The binder covers a largely hydrophobic patch on the ATP-binding protein of an ABC-2 type transport system from Bacillota. A helix rich in leucine and tyrosine runs through the patch, bordered by short stretches of strand and by loops carrying aromatic side chains.

Target: MNALEIKNLTKVFDKVTPIKNLNLSVKTGNIFGFLGKNGAGKTTTLKMITGLIKPTSGDIFIKDKKVILGGGTTNCHIGFLPDVPEFYGYMTPREYLKLSGELYGMNSRHINERSQDLLNLVGLDGVNSNRRIGGFSKGMKQRLGIAQALIHNPELILLDEPTSALDPVGRREILDIISSLNHKHTVIFSTHILSDVERICDTIGVLNEGSLSLEGSIEDIKQIYSSQNLKVQILEKDHLKEILKAFSAFDTVKNIRLTDDTLMIYSNNIALCSRNICSFLNNKGLTLKHLEIYECNLEEVFMEVIKNE

Starting design, a 65-residue helical minibinder: MTPEERARKEMVKEVLRRLVRWFQRKGESQEYIRDALDELIMMIVLIMSLEVAEEAVDEVMEEFS

Predicted structure:
């Protein structure tokens, strides 16, 4: 069922603890978005999954096999794209894919067939077969890195910031490639870009200061946090702080904040909340300028989660 | 080291020998070739331990010294 299980994972480097009791499960065939700011521990976690870094405590399992320092038997199941992939600039893509396939013990016929399929998959099949990697754009290098990560047909693909520093078109194309891996591979896609997560991921985990602040399916998270929301504006702006306090006391108001003279209200019962708001304003002789029901987007959910530290 | 791990190390060393010969035919220096093989360690550690990967590179470079 799960391609990856992380249990009570902690990593300490001298006086810094980038990962603190992390628990995570990724279902087979899913695309999991590992979201967080740079420095939140995403790359450290990916390196521990590959066995490049030993955890201080806790365990990682891939296909029910425990990951050990140096990778052991789990690394044949893993493909890895680092944030900045390195290549031999005067090799062709096929020469580089052949090198990679040979390191995994693949025979030449299998490598040749696999390489052709992967170059098609990543959109490099139209590139002249004699062209050297040294002349590749950053986007072309990222595509080749994805192909290399897939050469041995791993069950789990780890992609560290794969859209970083690409133009909007290149970013979209990389996301489409990653999305196409769904069901045939399990993907962990690290990023600090919310829109990328929202576009292609099935589930997410938000890493904040070494631990998961949020985990679940994107659809469920949106439903839980954006059950129904109100924007309220009144003409009598000098009463907004009084109104904020009064509305926060309503049973139907779960959370309320004031931003740019607008009351942003999160409610478990939008119909009753709306009526209570209108009734209160009328009784106080205050003038409703704007009342809108809106759905919270994922960015608003993310900001709510990280402000709680 | 298990027999499986030893076999994997020898398979990787054979790939590294071909790579060294490829660079030598290009006229690259011993220093450049060493640096290139060291960069490959990041890929090799996906299939073996760092210690064994470093040993493999060291042993191949000594063969061509």
């Amino acid at each position: 069922m799960n391609a990856l299980e992380i249990k009570n994972l902690t990593k300490v480097f001298d006086k810094v603890t980038p990962i603190k009791n992390l628990n995570l499960s990724v279902k087979t065939g899913n695309i999991f978005g590992f979201l967080g700011k740079n420095g939140a521990g995403k790359t450290t976690t990916l390196k521990m999954i590959t066995g490049l870094i030993k955890p201080t405590s806790g365990d990682i399992f891939i296909k029910d096999k425990k990951v050990i320092l140096g990778g052991g038997t789990t690394n044949c199941h893993i493909g890895f794209l680092p944030d900045v992939p390195e290549f031999y600039g005067y090799m062709t893509p096929r020469e580089y894919l052949k090198l990679s396939g040979e390191l995994y013990g693949m025979n030449s016929r299998h490598i040749n067939e696999r390489s052709q399929d992967l170059l098609n998959l990543v959109g490099l099949d139209g590139v002249n077969s004699n062209r050297r990697i040294g002349g590749f754009s950053k986007g072309m290098k990222q595509r080749l890195g994805i192909a290399q990560a897939l050469i041995h047909n791993p069950e789990l693909i780890l992609l560290d910031e794969p859209t970083s520093a690409l133009d909007p078109v290149g970013r979209r194309e990389i996301l489409d490639i990653i999305s196409s891996l769904n069901h045939k591979h399990t993907v962990i896609f690290s990023t600090h870009i919310l829109s990328d997560v929202e576009r292609i991921c099935d589930t997410i985990g938000v890493l904040n200061e070494g631990s998961l602040s949020l985990e679940g399916s994107i659809e469920d998270i949106k439903q839980i946090y954006s059950s129904q929301n109100l924007k309220v504006q009144i003409l009598e702006k000098d009463h907004l702080k009084e109104i904020l306090k009064a509305f926060s006391a309503f049973d139907t108001v779960k959370n309320i904040r004031l931003t740019d003279d607008t009351l942003m209200i999160y409610s478990n019962n939008i119909a009753l909340c709306s009526r209570n708001i209108c009734s209160f304003l009328n009784n106080k002789g205050l003038t409703l300028k704007h009342l809108e029901i809106y759905e919270c987007n994922l960015e608003e959910v993310f900001m709510e989660v990280i402000k709680n530290e | 080291m298990t027999p499986e791990e030893r076999a994997r190390k020898e398979m990787v060393k054979e790939v590294l020998r071909r790579l060294v010969r490829w660079f030598q035919r290009k006229g690259e220096s011993q220093e450049y070739i060493r640096d290139a093989l060291d960069e490959l360690i990041m890929m090799i550690v996906l299939i073996m331990s760092l210690e064994v990967a470093e040993e493999a590179v060291d042993e191949v470079m000594e063969e061509f010294s």

All structures and outcomes here are computed from modelled interfaces rather than measured. Each candidate is built on the working design, the best so far, and compared with it. Substitutions always refer to the binder.

We begin with F23A+M42Q+I47S. F23 rests on target Y88 and Y90, M42 on target L52, and I47 on target Y104. Against the starting design, this candidate likely ties on binding. A23 meets target F87, Q42 keeps L52, and S47 hydrogen-bonds to the backbone of L103, perhaps offsetting the lost tyrosine contacts. The starting design stays.

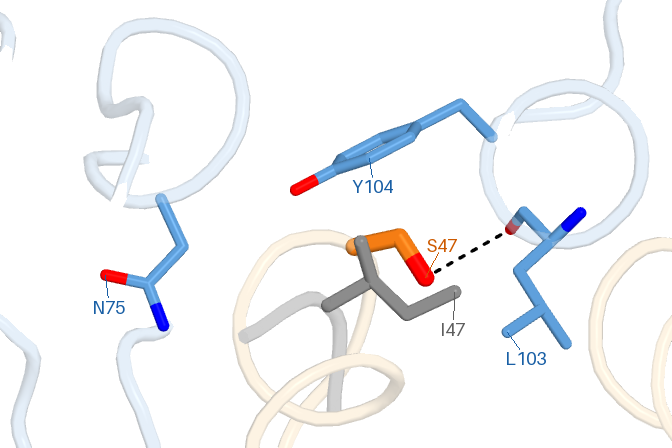
I47S near target N75, L103 and Y104, with the old side chain gray, the new one orange and target residues blue. In every panel, a dashed line is a polar contact in that particular model; the text goes by what most predictions agree on, which may be fewer bonds.

In E28D+E39K+L40M, E28 starts out hydrogen-bonded to target Y90, E39 grazes Y88, and L40 lies against Y88 and L99. The complex is predicted to be about as tight as before, so nothing is carried forward. The shorter D28 loses its contact, while M40 keeps leucine's partners and adds target L103 and a backbone hydrogen bond to Y88. A flexible hydrophobic chain seems acceptable at 40.

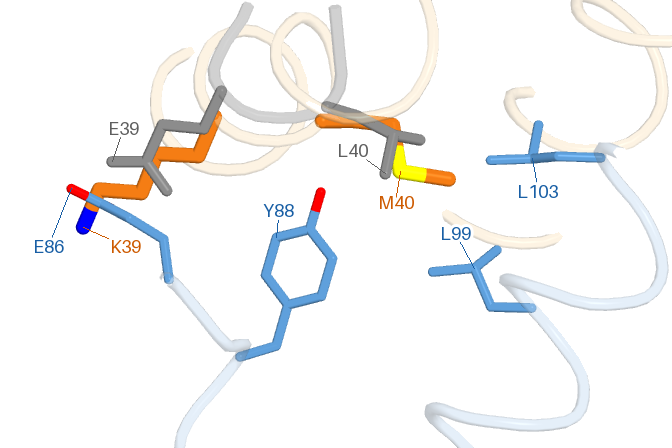
L40M and E39K with target E86, Y88, L99 and L103.

E39Q+M43I+L46Q alters the second helix. Beyond the lightly engaged E39, M43 sits among target Y96, S100, L103 and Q148, while L46 touches T50 and F80 and makes a backbone hydrogen bond to N75. Bearing these substitutions, the binder is predicted to bind far more strongly, and it becomes the working design. Q39 hydrogen-bonds to target E86, and I43 contacts L103, Y104 and Q148. Q46 lies against target N75 and Y104, pairing its backbone with that of C76. Removing a negative charge near E86 and engaging Y104 could both help, though no substitution is isolated.

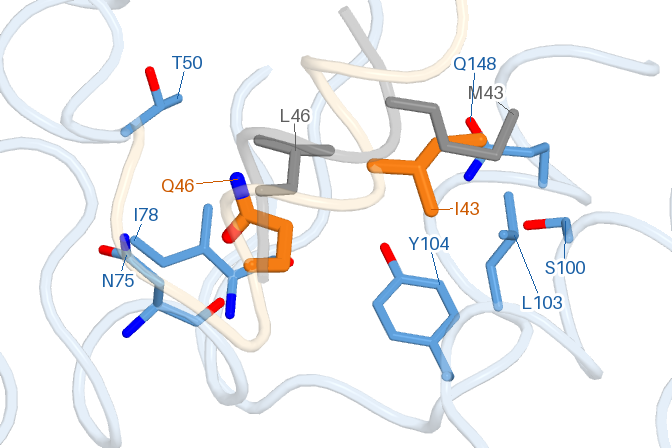
L46Q and M43I with target T50, N75, I78, S100, L103, Y104 and Q148.

L40F+V45E+Q46K replaces residues touching target Y88, L99 and L103 (L40), L52 and N75 (V45), and N75, C76 and Y104 (Q46). The predicted outcome is a large loss of binding. The binder cannot be placed reliably, so crowding by the ring and partial burial of new charges are only guesses.

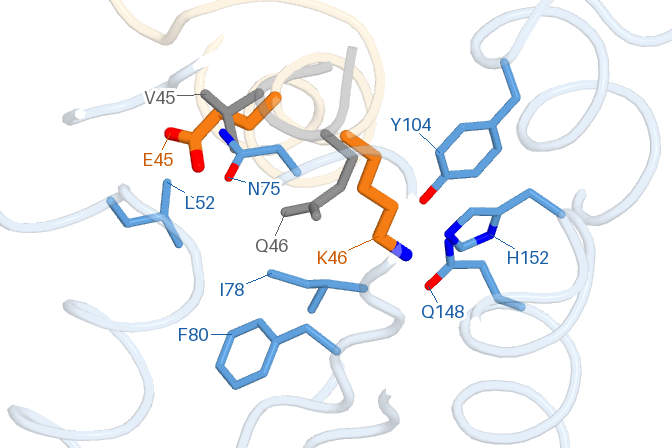
Q46K and V45E, laid onto the earlier pose, with target L52, N75, I78, F80, Y104, Q148 and H152.

I43L+V45K+L50T changes I43, on target L103, Y104 and Q148, along with V45, on L52, and L50, which brushes L52, L69 and G70. The modelling says this likely diminishes binding. The pose shifts, L43 trades target Y104 for Y96, L99 and S100, K45 loses the backbone bond to N75, and binder T50 has no steady partner. Leucine sits much as the original methionine did, hinting that isoleucine's branching fits better.

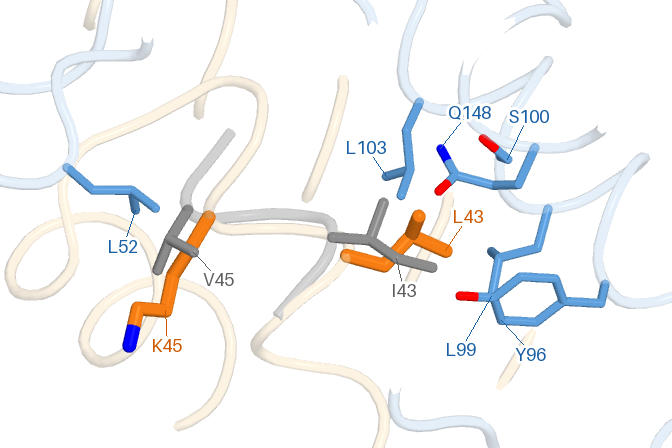
I43L and V45K, with the old binder laid onto the new pose, beside target L52, Y96, L99, S100, L103 and Q148.

L16Y+E28Q+L40Q involves L16, only just reaching target L103, E28, bonded to Y90, and L40, on Y88, L99 and L103. At first look, it seems to hurt predicted binding badly. Yet Y16 contacts target L103, Q28 keeps the Y90 bond, and Q40 hydrogen-bonds to Y88 and Y96. Those bonds may not repay the cost of stripping water from an amide in a hydrophobic site. Binder K26 also leaves target Y90 and sits near the like-charged R132.

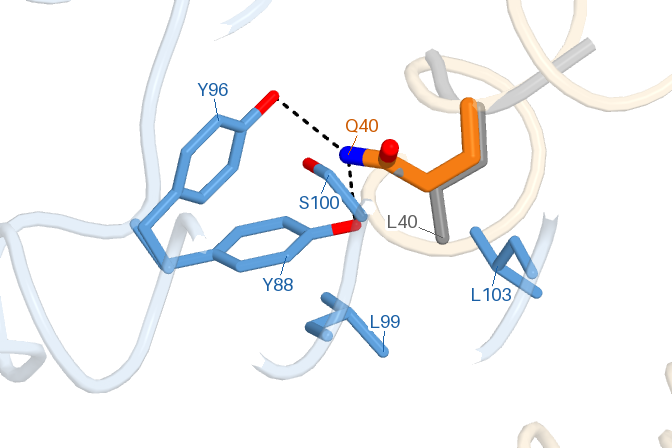
L40Q with target Y88, Y96, L99, S100 and L103.

L16A+E28K+M48F revisits the L103 and Y90 contacts and adds M48, a loop residue skimming target G70. Against the working design, it likely loses on binding by a wide margin. No dependable pose emerges to explain why.

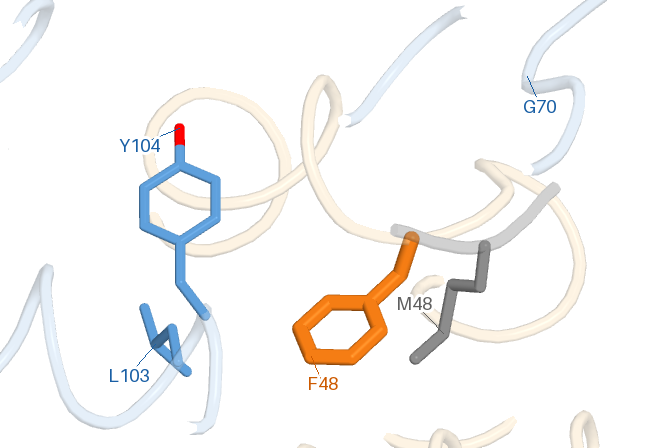
M48F, laid onto the earlier pose, with target G70, L103 and Y104.

In F23G+E28M+I44L, the outgoing F23 leans on target Y88, E28 bonds to Y90, and I44 grazes L103. The modelled complex is much less tight. G23 scarcely reaches target F87, M28 lies on F87 and Y90, and L44 meets L103, while Q39 loses its bond to E86. Glycine removes an aromatic contact and may destabilize the first helix.

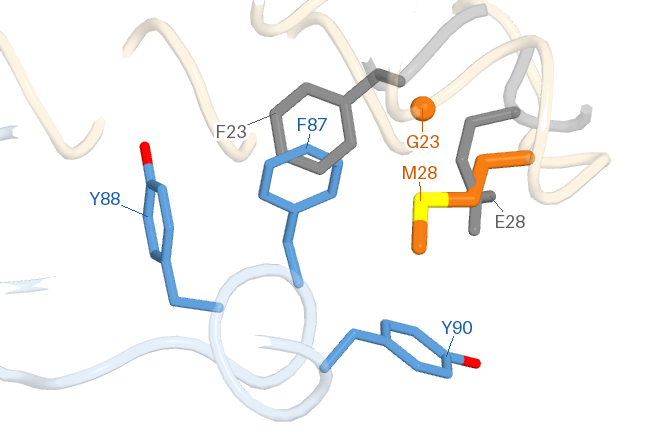
E28M and F23G with target F87, Y88 and Y90.

K26L+M42P+I47V changes residues resting on target Y90, P82 and Y104, respectively. With these substitutions, the binder is expected to bind more strongly, and all three join the working design. L26 keeps target Y90, P42 contacts L52, and V47 keeps Y104, although Q39 no longer hydrogen-bonds to E86. Leucine plausibly covers Y90 without bringing positive charge near target R132. Proline usually strains a helix but is evidently accommodated in this model.

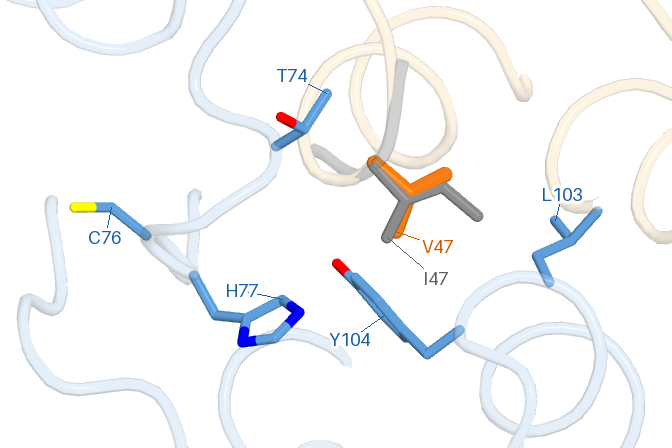
I47V with target T74, C76, H77, L103 and Y104.

L16V+L40Y+S49Q combines two marginal positions, L16 by target L103 and S49 by G72, with L40 on Y88, L99 and L103. The computed outcome is a large loss of binding, with no trustworthy pose. Both candidates with a ring at 40 end this way, suggesting limited room there.

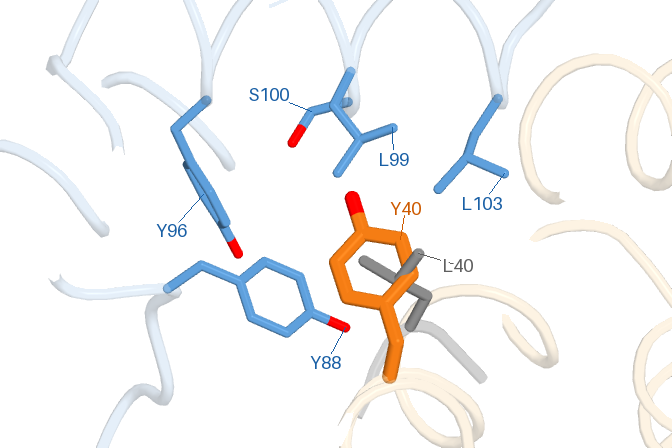
L40Y with target Y88, Y96, L99, S100 and L103.

In L16D+L37H+E51T, L16 and L37 only brush target L103 and Y88, and E51 has no steady contact. By the model's account, this likely diminishes binding sharply. The placement is again uncertain. The two leucines may support the binder's own core, where polar replacements would be costly.

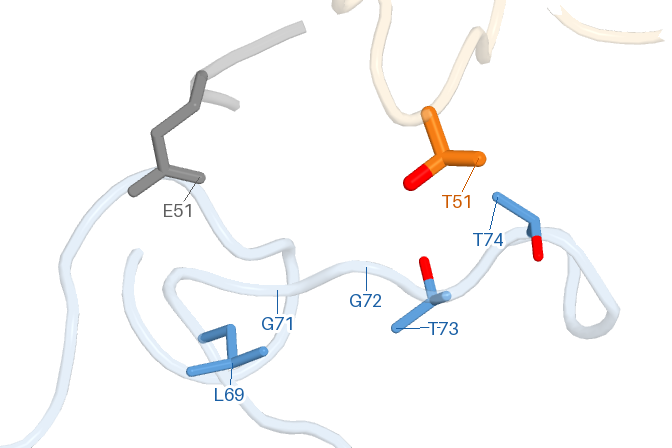
E51T, laid onto the earlier pose, with target L69, G71, G72, T73 and T74.

L16Y+R18N+L26R lies along the first helix, where L16 grazes target L103, R18 forms a salt bridge with E102, and L26 covers Y90. In brief, it seems to hurt predicted binding greatly. Y16 meets target L103, but N18 loses the salt bridge, and R26, though still on Y90, puts positive charge near R132. Both electrostatic changes could contribute.

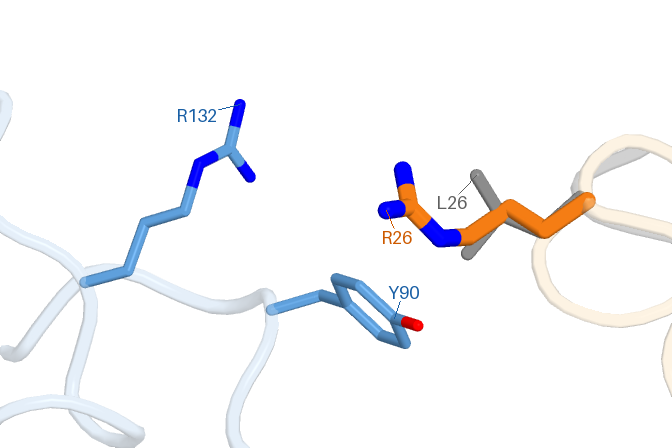
L26R with target Y90 and R132.

For W22Y+E28M+E51V, the old W22 spans target Y90 and M91, E28 now only skims Y90, and E51 has no regular partner. Against the working design, this likely loses heavily on binding. Y22 retains only target M91, M28 contacts Y90, and V51 stays unengaged. The smaller ring may be unable to bridge both of tryptophan's partners.

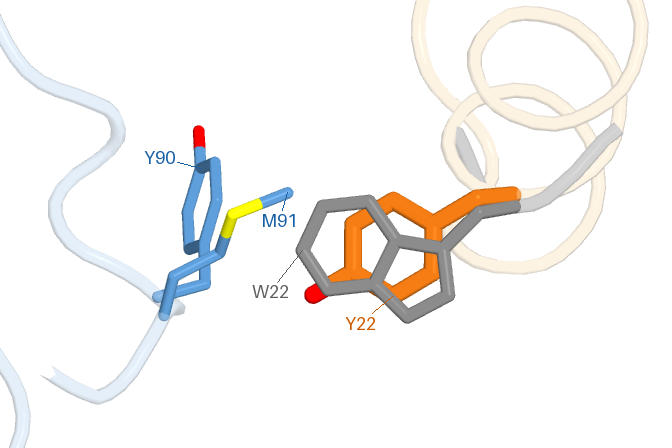
W22Y with target Y90 and M91.

E28Q+S49I+L50E changes the faint contacts of E28 with target Y90 and S49 with G72, plus L50, now settled on target L52. The complex is predicted to be far less tight. I49 reaches target L69 and G70, but Q28 and E50 hold nothing steadily. The pose shifts, pulling binder L19 off target Y88 and W22 off Y90 and M91, which probably outweighs the new contacts.

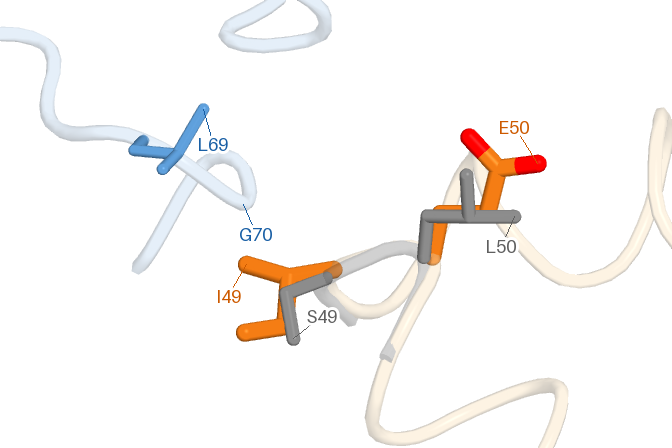
S49I and L50E, with the old binder laid onto the new pose, beside target L69 and G70.

In F23W+L37Q+Q46E, F23 rests on target Y88 and L37 grazes it. Q46, in the current pose, hydrogen-bonds to the backbone of target T50 and touches I78 and Y104. So substituted, the binder is expected to bind far less strongly. No reliable pose is available, but both charges tried at 46 accompany such a result, suggesting that the site prefers a neutral residue.

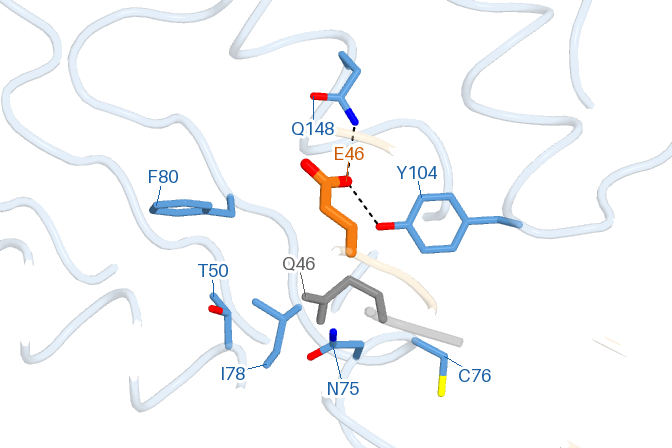
Q46E with target T50, N75, C76, I78, F80, Y104 and Q148.

F23Y+P42F+I43M replaces F23 on target Y88, P42 on L52, and I43 on L103, Y104 and Q148. The outcome is a large predicted loss of binding. In a shifted pose, Y23 moves to target Y90 and F42 to P82, while M43 returns to Y96 and S100 and gives up Y104. This again fits a preference for isoleucine at 43, without proving it.

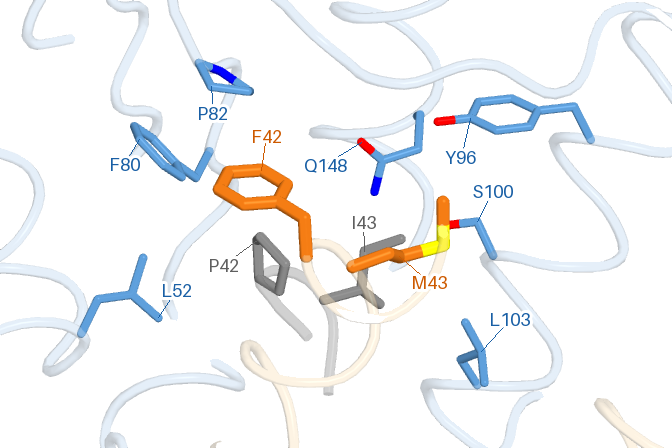
I43M and P42F with target L52, F80, P82, Y96, S100, L103 and Q148.

V15N+P42I+M48N changes V15, on target E102 and L103, P42, on L52, and M48, now brushing T74. The calculation indicates that this likely diminishes binding a great deal. N15 keeps only target E102, and binder I44 also loses L103. I42 adds target F80 and P82, and N48 skims G72. Uncovering L103 may cost more than the extra contacts at 42 return.

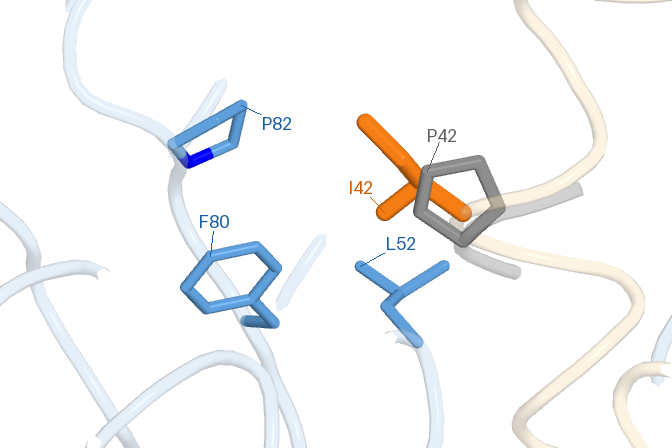
P42I with target L52, F80 and P82.

The best design overall is E39Q+M43I+L46Q combined with K26L+M42P+I47V. It has a confidently modelled interface and is predicted to bind far better than the start.

Final design: MTPEERARKEMVKEVLRRLVRWFQRLGESQEYIRDALDQLIPIIVQVMSLEVAEEAVDEVMEEFS

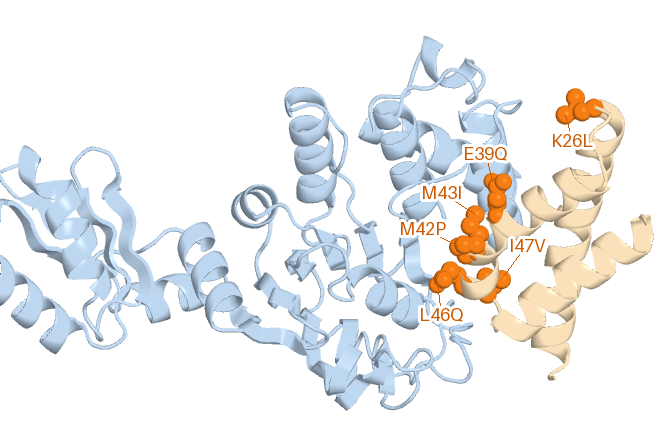
The final complex, target pale blue and binder pale orange, with side chains that differ from the start as orange spheres.

The predictions favor hydrophobic cover over target Y88, Y90, L103 and Y104, with a few well-placed polar contacts, though each preference is inferred from grouped substitutions. On the binder's first helix, that means V15 against target L103, L19 and F23 against Y88, a broad W22 and uncharged L26 against Y90, and R18 paired with E102. On the second, they favor a nonaromatic hydrophobe at 40, isoleucine at 43, neutral glutamines at 39 and 46, and I44 and V47 over target L103 and Y104. Binder P42, V45 and L50 gather around target L52. The predictions argue against rings or a polar amide at 40, charge at 46, positive charge at 26, and glycine at 23. They also advise care with L16, which hardly meets the target, yet every candidate replacing it fares far worse.